# Designing a nanobody against a bacterial tRNA-specific adenosine deaminase

The starting design is a 126-residue nanobody directed at a bacterial tRNA-specific adenosine deaminase. All structures and binding outcomes here are computed, not measured.

Target: MDDMYWMEQALEQARRAQAVGEVPVGAVLVADSRVIGTGRNAPVSTRDPTAHAEIGALRSAADARGNYRLPGTVLYVTVEPCTMCVGAIVHARVARVVFGAAEPKAGASDLFADARYNHRVAVTGGVLAEECGALLSAFFRSRRGSV

Starting nanobody: QVQLVESGGGLVQAGGSLRLSCAASGNISSNYEMGWYRQTPGSQRELVATILMSPYGKAGNTNYVDSVKGRFTISGDNAKNTVYLQMSSLKPEDTAVYYCNLMILYYRGAGYDDYWGQGTQVTVSS

Here is the predicted structure of the unmutated complex.
Amino acid sequence: MDDMYWMEQALEQARRAQAVGEVPVGAVLVADSRVIGTGRNAPVSTRDPTAHAEIGALRSAADARGNYRLPGTVLYVTVEPCTMCVGAIVHARVARVVFGAAEPKAGASDLFADARYNHRVAVTGGVLAEECGALLSAFFRSRRGSV
Amino acid sequence: QVQLVESGGGLVQAGGSLRLSCAASGNISSNYEMGWYRQTPGSQRELVATILMSPYGKAGNTNYVDSVKGRFTISGDNAKNTVYLQMSSLKPEDTAVYYCNLMILYYRGAGYDDYWGQGTQVTVSS
Repeated sequence: MDDMYWMEQALEQARRAQAVGEVPVGAVLVADSRVIGTGRNAPVSTRDPTAHAEIGALRSAADARGNYRLPGTVLYVTVEPCTMCVGAIVHARVARVVFGAAEPKAGASDLFADARYNHRVAVTGGVLAEECGALLSAFFRSRRGSV
Repeated sequence: QVQLVESGGGLVQAGGSLRLSCAASGNISSNYEMGWYRQTPGSQRELVATILMSPYGKAGNTNYVDSVKGRFTISGDNAKNTVYLQMSSLKPEDTAVYYCNLMILYYRGAGYDDYWGQGTQVTVSS
């Protein structure tokens, strides 16, 4: 299974967020060729400012394993992680993060290299970036209404 | 503040071609979509073509209304924050005011910002 295969799974989670009116960001956490956690963006419906797709995937996996540390895992997320999610990913000891569309304003994937962290996360961006970006573009166009 | 400057409209015979340009001024540090909408009197603006822009990369996904597919091509120059619409095989029904649009997308934030040009007339005579 390659990175595109797993990013398609994250995209399915993003479509589920879209279906309930949330900005369509999705994530899956993978270990041993299996999805062990899933998450989708839900801050509006849950009234939780931390309810990003990455946080949902980490919580789902950590609950299933009975441990907040998730070494040897790969997190796939459809949009570049923000500063909050970078911190969470590092604390969970995730081995690698793969993201789709870049987020020049709020994205913080460069922080994974910050010297304050005592755990290194390998970073790959741009996987299915066009598909991830197209979903977001379509969502915002649908929210604009008549012009 | 973002301001849009359109150019390239005019009068052309059916079967002819025109190229529209739209340059965005201002500092855009976010993902954004640029595109063209058109309007005839008494109607709402109709999407013609859009392209997803990145401040640090290549222009991306395009969308077209069905009536222009194969005849119109949208392209972008990210370095100049400029979008072009190459219109070929023009028909009288393409006659409209063409408006440039820029929509700033906040993937991790709330909503979007929306900017419009003043419009440029395209008239296709039979």

Numbering runs sequentially along each chain, without an antibody scheme. The nanobody's CDR3 loop supplies most of the interface. Its Tyr107 lies against the target's Val79, Ala101, Glu103 and Leu136, while its Arg108 reaches into a pocket containing the target's His52 and Glu54. Other CDR3 side chains cover the target helix bearing Ser137, Phe140, Arg141 and Arg144, with CDR1, CDR2 and the framework adding contacts around them.

Each round changes nanobody residues and is compared with the baseline, the best design so far.

## Round 1

Swapping Ser30 to Phe and Asn101 to Asp is predicted to leave a far weaker binder. In CDR1, Ser30 only grazes the target's Pro104 and Lys105; in CDR3, Asn101 hydrogen-bonds to the target's Arg144. Aspartate might seem a natural partner for arginine, but the variant has no reliable modelled position, so neither change can be singled out.

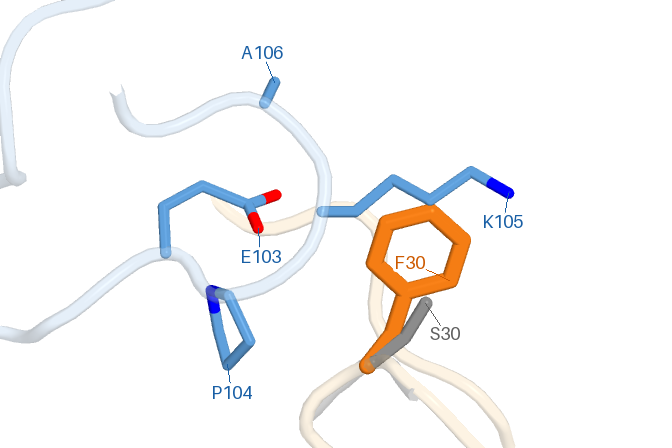
Ser30 to Phe, overlaid on the earlier pose near target Pro104 and Lys105, with the old side chain gray, the new one orange and target residues blue. These views use one predicted model apiece and draw its polar contacts as dashes; the description keeps to bonds found in a majority of the models.

## Round 2

Here Glu33 to Arg, Arg108 to Lys and Asp114 to Tyr sharply lower predicted binding. Glu33 in CDR1 and Asp114 in CDR3 form salt bridges with the target's Arg141 and Arg144, and Arg108 forms one with its Glu54. No dependable complex emerges. Removing both acids and offering a positive charge to a positive helix is a plausible cause.

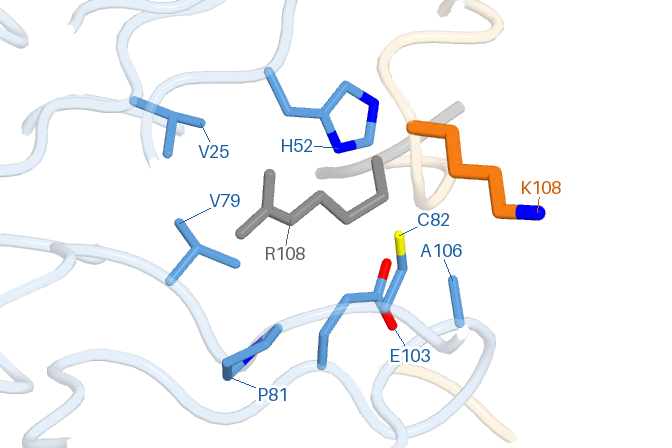
Arg108 to Lys, overlaid on the earlier pose near target His52, Val79 and Glu103.

## Round 3

With Leu105 to Thr, Tyr112 to Glu and Asp114 to Tyr in place, the nanobody is predicted to fall far short of the baseline. These CDR3 positions normally cover the target's Ser137, Phe140 and Arg144. The variant cannot be placed with confidence, perhaps because it gives up both nonpolar cover for Phe140 and the Asp114 salt bridge.

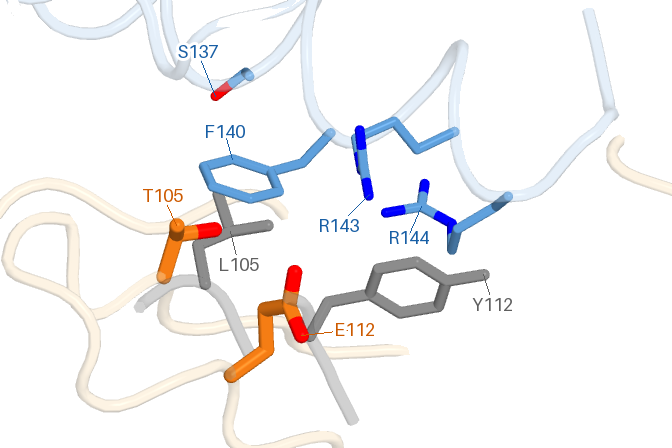
Leu105 to Thr and Tyr112 to Glu, with target Ser137, Phe140 and Arg144.

## Round 4

Changing Ser54 to Gly and Arg108 to Tyr gives much poorer predicted binding. Nanobody position 54, in CDR2, makes no lasting contact either way. Tyr108 rests against the target's His52, Cys82 and Ala106 and bonds to the Glu80 backbone, but loses the salt bridge to target Glu54. The rigid ring may fit this pocket poorly, although the glycine could also loosen CDR2.

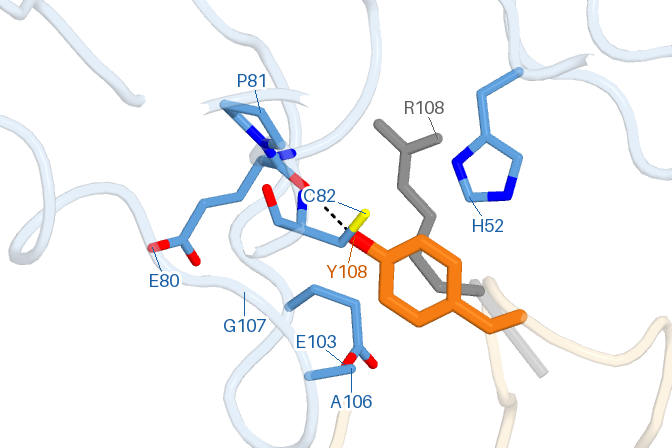
Arg108 to Tyr, with target His52, Glu80, Cys82 and Ala106.

## Round 5

The variant with Tyr107 to Phe and Ala110 to Gly is predicted to bind more tightly than the baseline. Phe107 keeps the tyrosine's contacts and adds the target's Gly133, while neighbouring Gly110 now brushes its Val23 and Phe140. Shedding a hydroxyl may suit this largely nonpolar site, and glycine may let CDR3 settle. Although nanobody Glu33 loses its hydrogen bond to target Ser137, both changes enter the baseline.

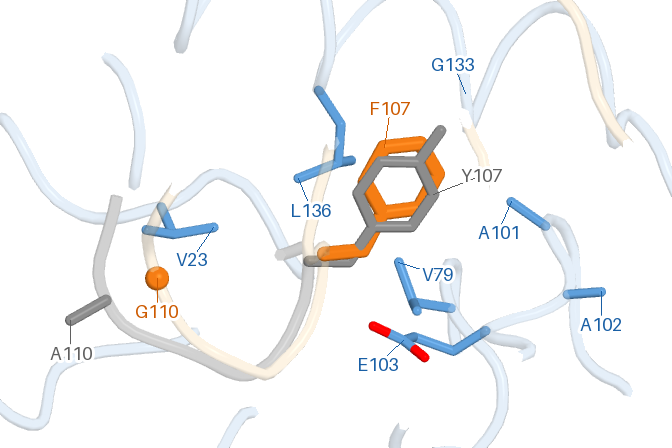
Tyr107 to Phe and Ala110 to Gly, with target Val23, Val79, Gly133 and Leu136.

## Round 6

Swapping Leu105 to Phe, Gly111 to Glu and Asp113 to Glu, all in CDR3, is predicted to leave a much weaker binder. Phe105 meets the target's Ser137 and Phe140 as leucine does, position 111 stays marginal, and position 113 stays clear. These contacts do not explain the drop. Elsewhere, nanobody Met103, Phe107 and Arg108 each lose some contact, suggesting a shifted loop.

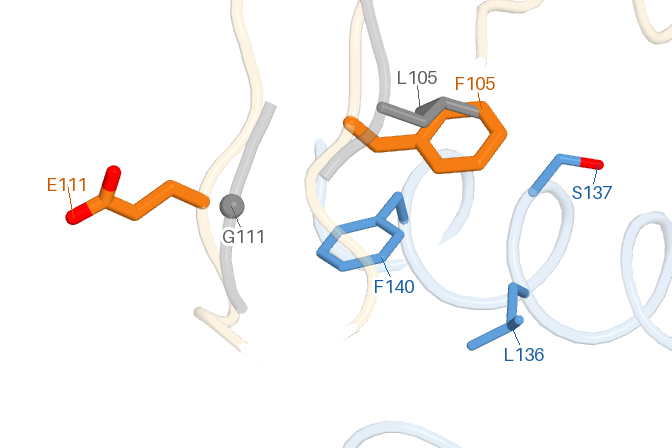
Leu105 to Phe and Gly111 to Glu, with target Leu136, Ser137 and Phe140.

## Round 7

Here Tyr56 to Gly, Asn101 to Val and Arg108 to Lys greatly reduce predicted binding. Tyr56, in CDR2, normally leans on the target's Ala102 and Pro104. Valine cannot reproduce Asn101's side-chain hydrogen bond to target Arg144, and lysine offers fewer hydrogen-bond donors than arginine. With no trustworthy complex, their shares of the loss are unknown.

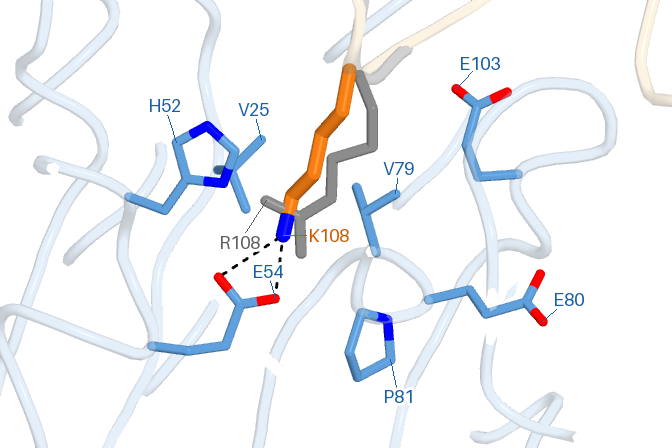
Arg108 to Lys, with target His52, Glu54, Val79 and Glu80.

## Round 8

With Ser30 to Tyr, Asn31 to Ser and Tyr106 to His in place, predicted binding is far below the baseline's. All three face one target loop: Ser30 skims Pro104 and Lys105, Asn31 bonds to the Ala102 backbone, and Tyr106 lies along Lys105. The variant finds no convincing orientation. As in round 1, a large ring at position 30 accompanies the loss, but never alone.

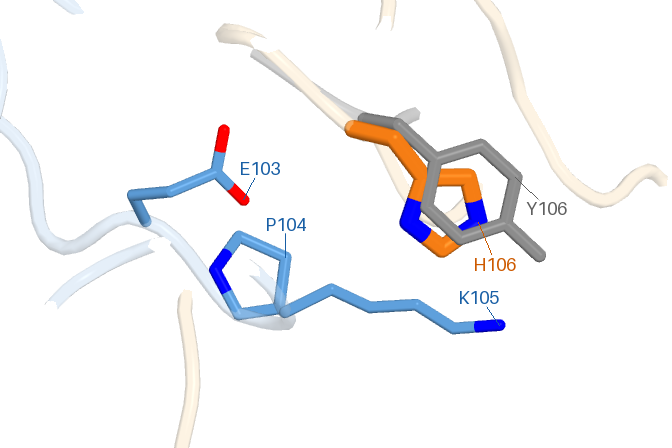
Tyr106 to His, with target Glu103, Pro104 and Lys105.

## Round 9

Changing Ser54 to Leu, Pro55 to Tyr and Gly109 to Leu plausibly strengthens binding, according to the prediction. In CDR2, Leu54 reaches the target's Ala129 and Glu130, which serine misses, and Tyr55 keeps proline's contact with Pro104. In CDR3, Leu109 gains a seat against target Ala106. The added nonpolar surface probably outweighs contacts lost elsewhere, including those of nanobody Phe107 and Arg108 with target Glu103. All three changes carry forward.

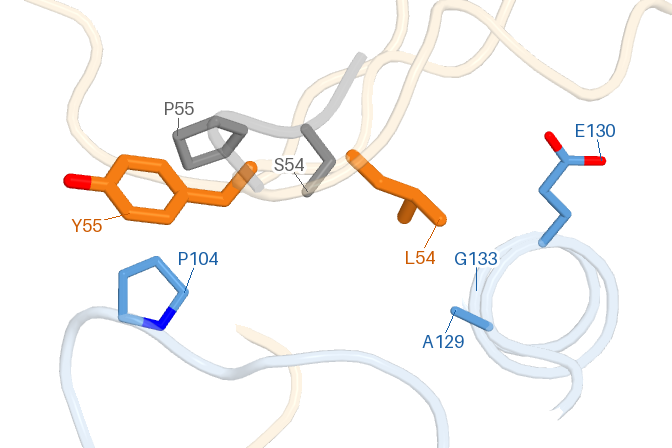
Ser54 to Leu and Pro55 to Tyr, with target Pro104, Ala129 and Glu130.

## Round 10

The variant with Gly57 to Asn, Phe107 to Tyr and Arg108 to Tyr is expected to bind far less tightly. Position 57, in CDR2, remains out of contact. Tyr107 lacks phenylalanine's contacts with the target's Ala101 and Gly133 and the backbone bond to Glu103. Tyr108 hydrogen-bonds to target Glu54 in place of the salt bridge. Two adjacent tyrosines may seat the loop badly despite that bond.

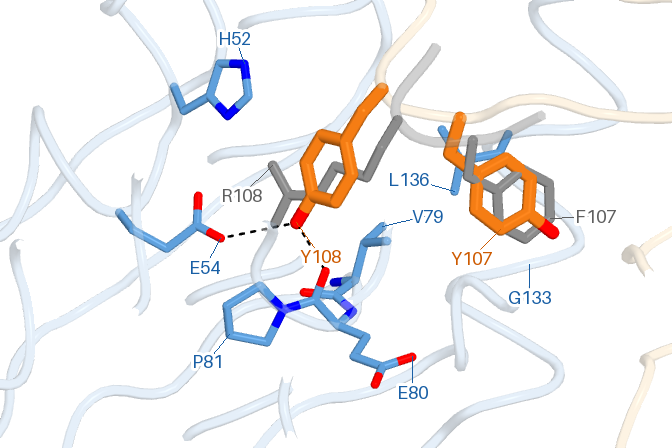
Phe107 to Tyr and Arg108 to Tyr, with target His52, Glu54, Val79 and Leu136.

## Round 11

Swapping Lys58 to Tyr and Phe107 to Leu is expected to leave a weaker binder. Tyr58, in CDR2, makes fuller contact with the target's Glu130 than lysine does, but carries no complementary charge. Leu107 retains target Val79 and Leu136 while losing Ala101 and Gly133, suggesting that it underfills the site.

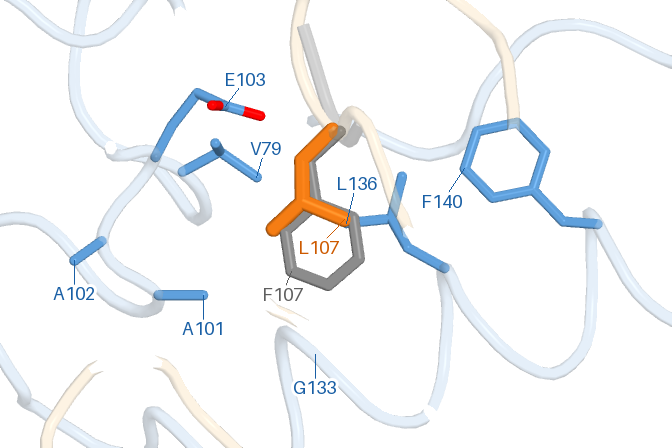
Phe107 to Leu, with target Val79, Ala101, Gly133 and Leu136.

## Round 12

Here Tyr106 to Arg, Phe107 to Ile and Leu109 to Ile lower predicted binding steeply. Arg106 puts a positive charge beside the target's Lys105, where tyrosine lies comfortably. Ile107 loses target Ala101, Gly133 and the backbone bond to Glu103, and Ile109 leaves Ala106. Repulsion and poorer CDR3 packing may both contribute.

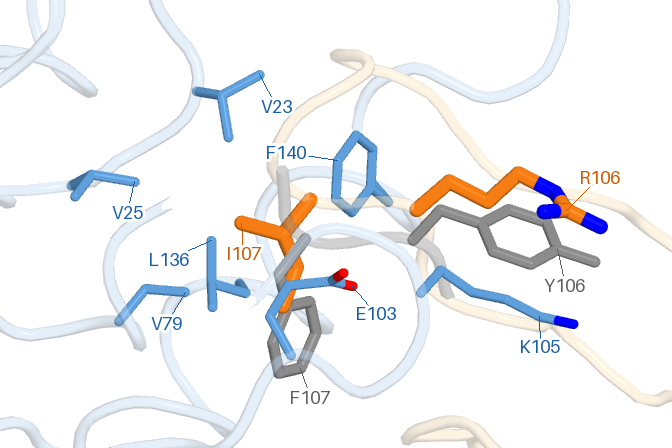
Tyr106 to Arg and Phe107 to Ile, with target Val79, Lys105 and Leu136.

## Round 13

With Ser29 to Thr, Leu109 to Lys and Gly111 to Ser in place, the nanobody roughly matches the baseline's predicted binding. In CDR1, Thr29 replaces a glancing contact with the target's Pro104 by a hydrogen bond to Lys105. Lys109 gives up target Ala106, and position 111 still only skims Phe140. Gains and losses may cancel, and the baseline stands.

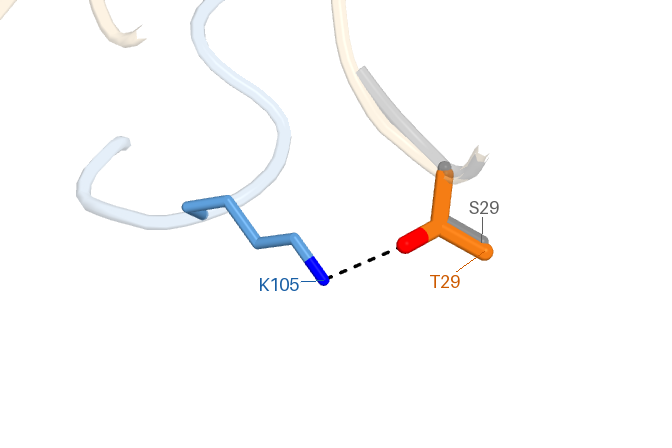
Ser29 to Thr, with target Lys105.

## Round 14

Changing Tyr56 to Gly, Leu105 to Phe and Gly111 to Glu improves predicted binding, and all three are kept. Gly56 relinquishes the target's Ala102, Phe105 still meets Ser137 and Phe140, and Glu111 remains peripheral. Nanobody Met103 and Phe107 now also reach Phe140, which may account for the gain. The same changes at 105 and 111 appear in round 6, with Asp113 to Glu and an earlier baseline, so their value seems to depend on context.

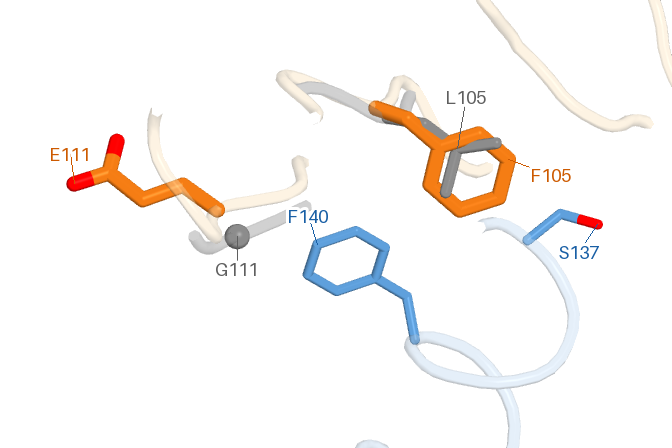
Leu105 to Phe and Gly111 to Glu, with target Ser137 and Phe140.

## Round 15

The variant with Ser29 to Pro, Phe107 to Met and Glu111 to Leu is predicted to bind less tightly. Positions 29 and 111 stay at the fringe of the interface. Met107 holds the target's Val79, Ala101 and Leu136 and adds side contact with Glu103, but loses Gly133 and Phe140. A flexible chain apparently spans this site less well than a flat ring.

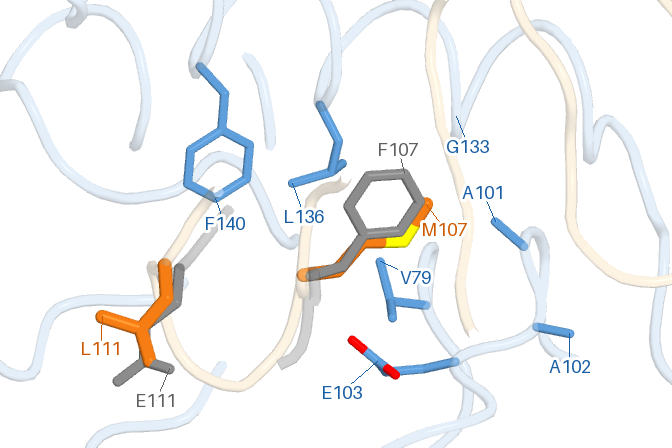
Phe107 to Met and Glu111 to Leu, with target Val79, Gly133, Leu136 and Phe140.

## Round 16

Swapping Ser29 to Arg and Arg108 to Ile is predicted to leave an about equally good binder. Arg29, like serine, only brushes the target's Pro104. Ile108 forfeits arginine's hydrogen bonds and salt bridge, yet nestles against target Val79, Cys82, Glu103 and Ala106. Compact nonpolar packing may compensate, so the charge appears dispensable here. The baseline stays.

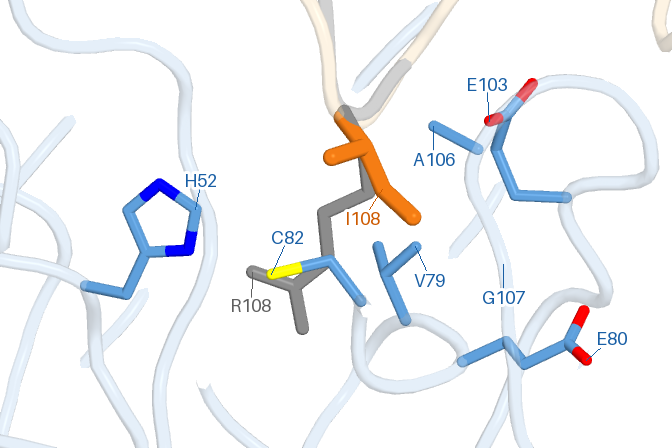
Arg108 to Ile, with target Val79, Cys82, Glu103 and Ala106.

## What the target wants from a binder

The best design is that of round 14, which also carries the changes from rounds 5 and 9. Its modelled interface is confident, and its predicted binding is far better than the starting design's.

Final nanobody: QVQLVESGGGLVQAGGSLRLSCAASGNISSNYEMGWYRQTPGSQRELVATILMLYGGKAGNTNYVDSVKGRFTISGDNAKNTVYLQMSSLKPEDTAVYYCNLMIFYFRLGEYDDYWGQGTQVTVSS

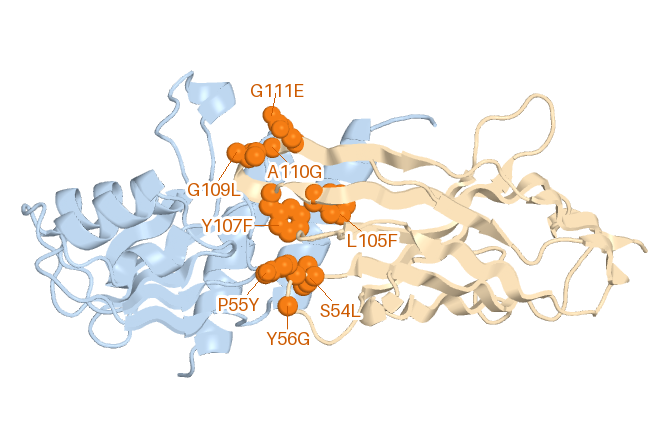
The final complex, with the target pale blue, the nanobody pale orange and side chains that differ from the start as orange spheres.

Since every round combines changes, preferences at single positions are inferences. The predictions favor phenylalanine at nanobody position 107, spanning the target's Val79, Ala101, Gly133, Leu136 and Phe140; variants with Tyr, Leu, Ile or Met there fare worse. At 108 they favor arginine, paired with target Glu54, and tolerate isoleucine, whereas every variant with lysine or tyrosine does badly.

Along the target helix, they favor nonpolar cover for Phe140 from nanobody Met103, Phe105 and Tyr112. The target's Arg141 and Arg144 are best met by keeping the acids Glu33 and Asp114 and the hydrogen-bonding Asn101. At the edges, the favored nanobody has Leu54 against target Ala129 and Glu130, Tyr55 against Pro104, Tyr106 against Lys105 and Leu109 against Ala106.

The predictions argue against stripping away those acids, setting arginine at position 106 beside target Lys105, or placing a large ring at position 30.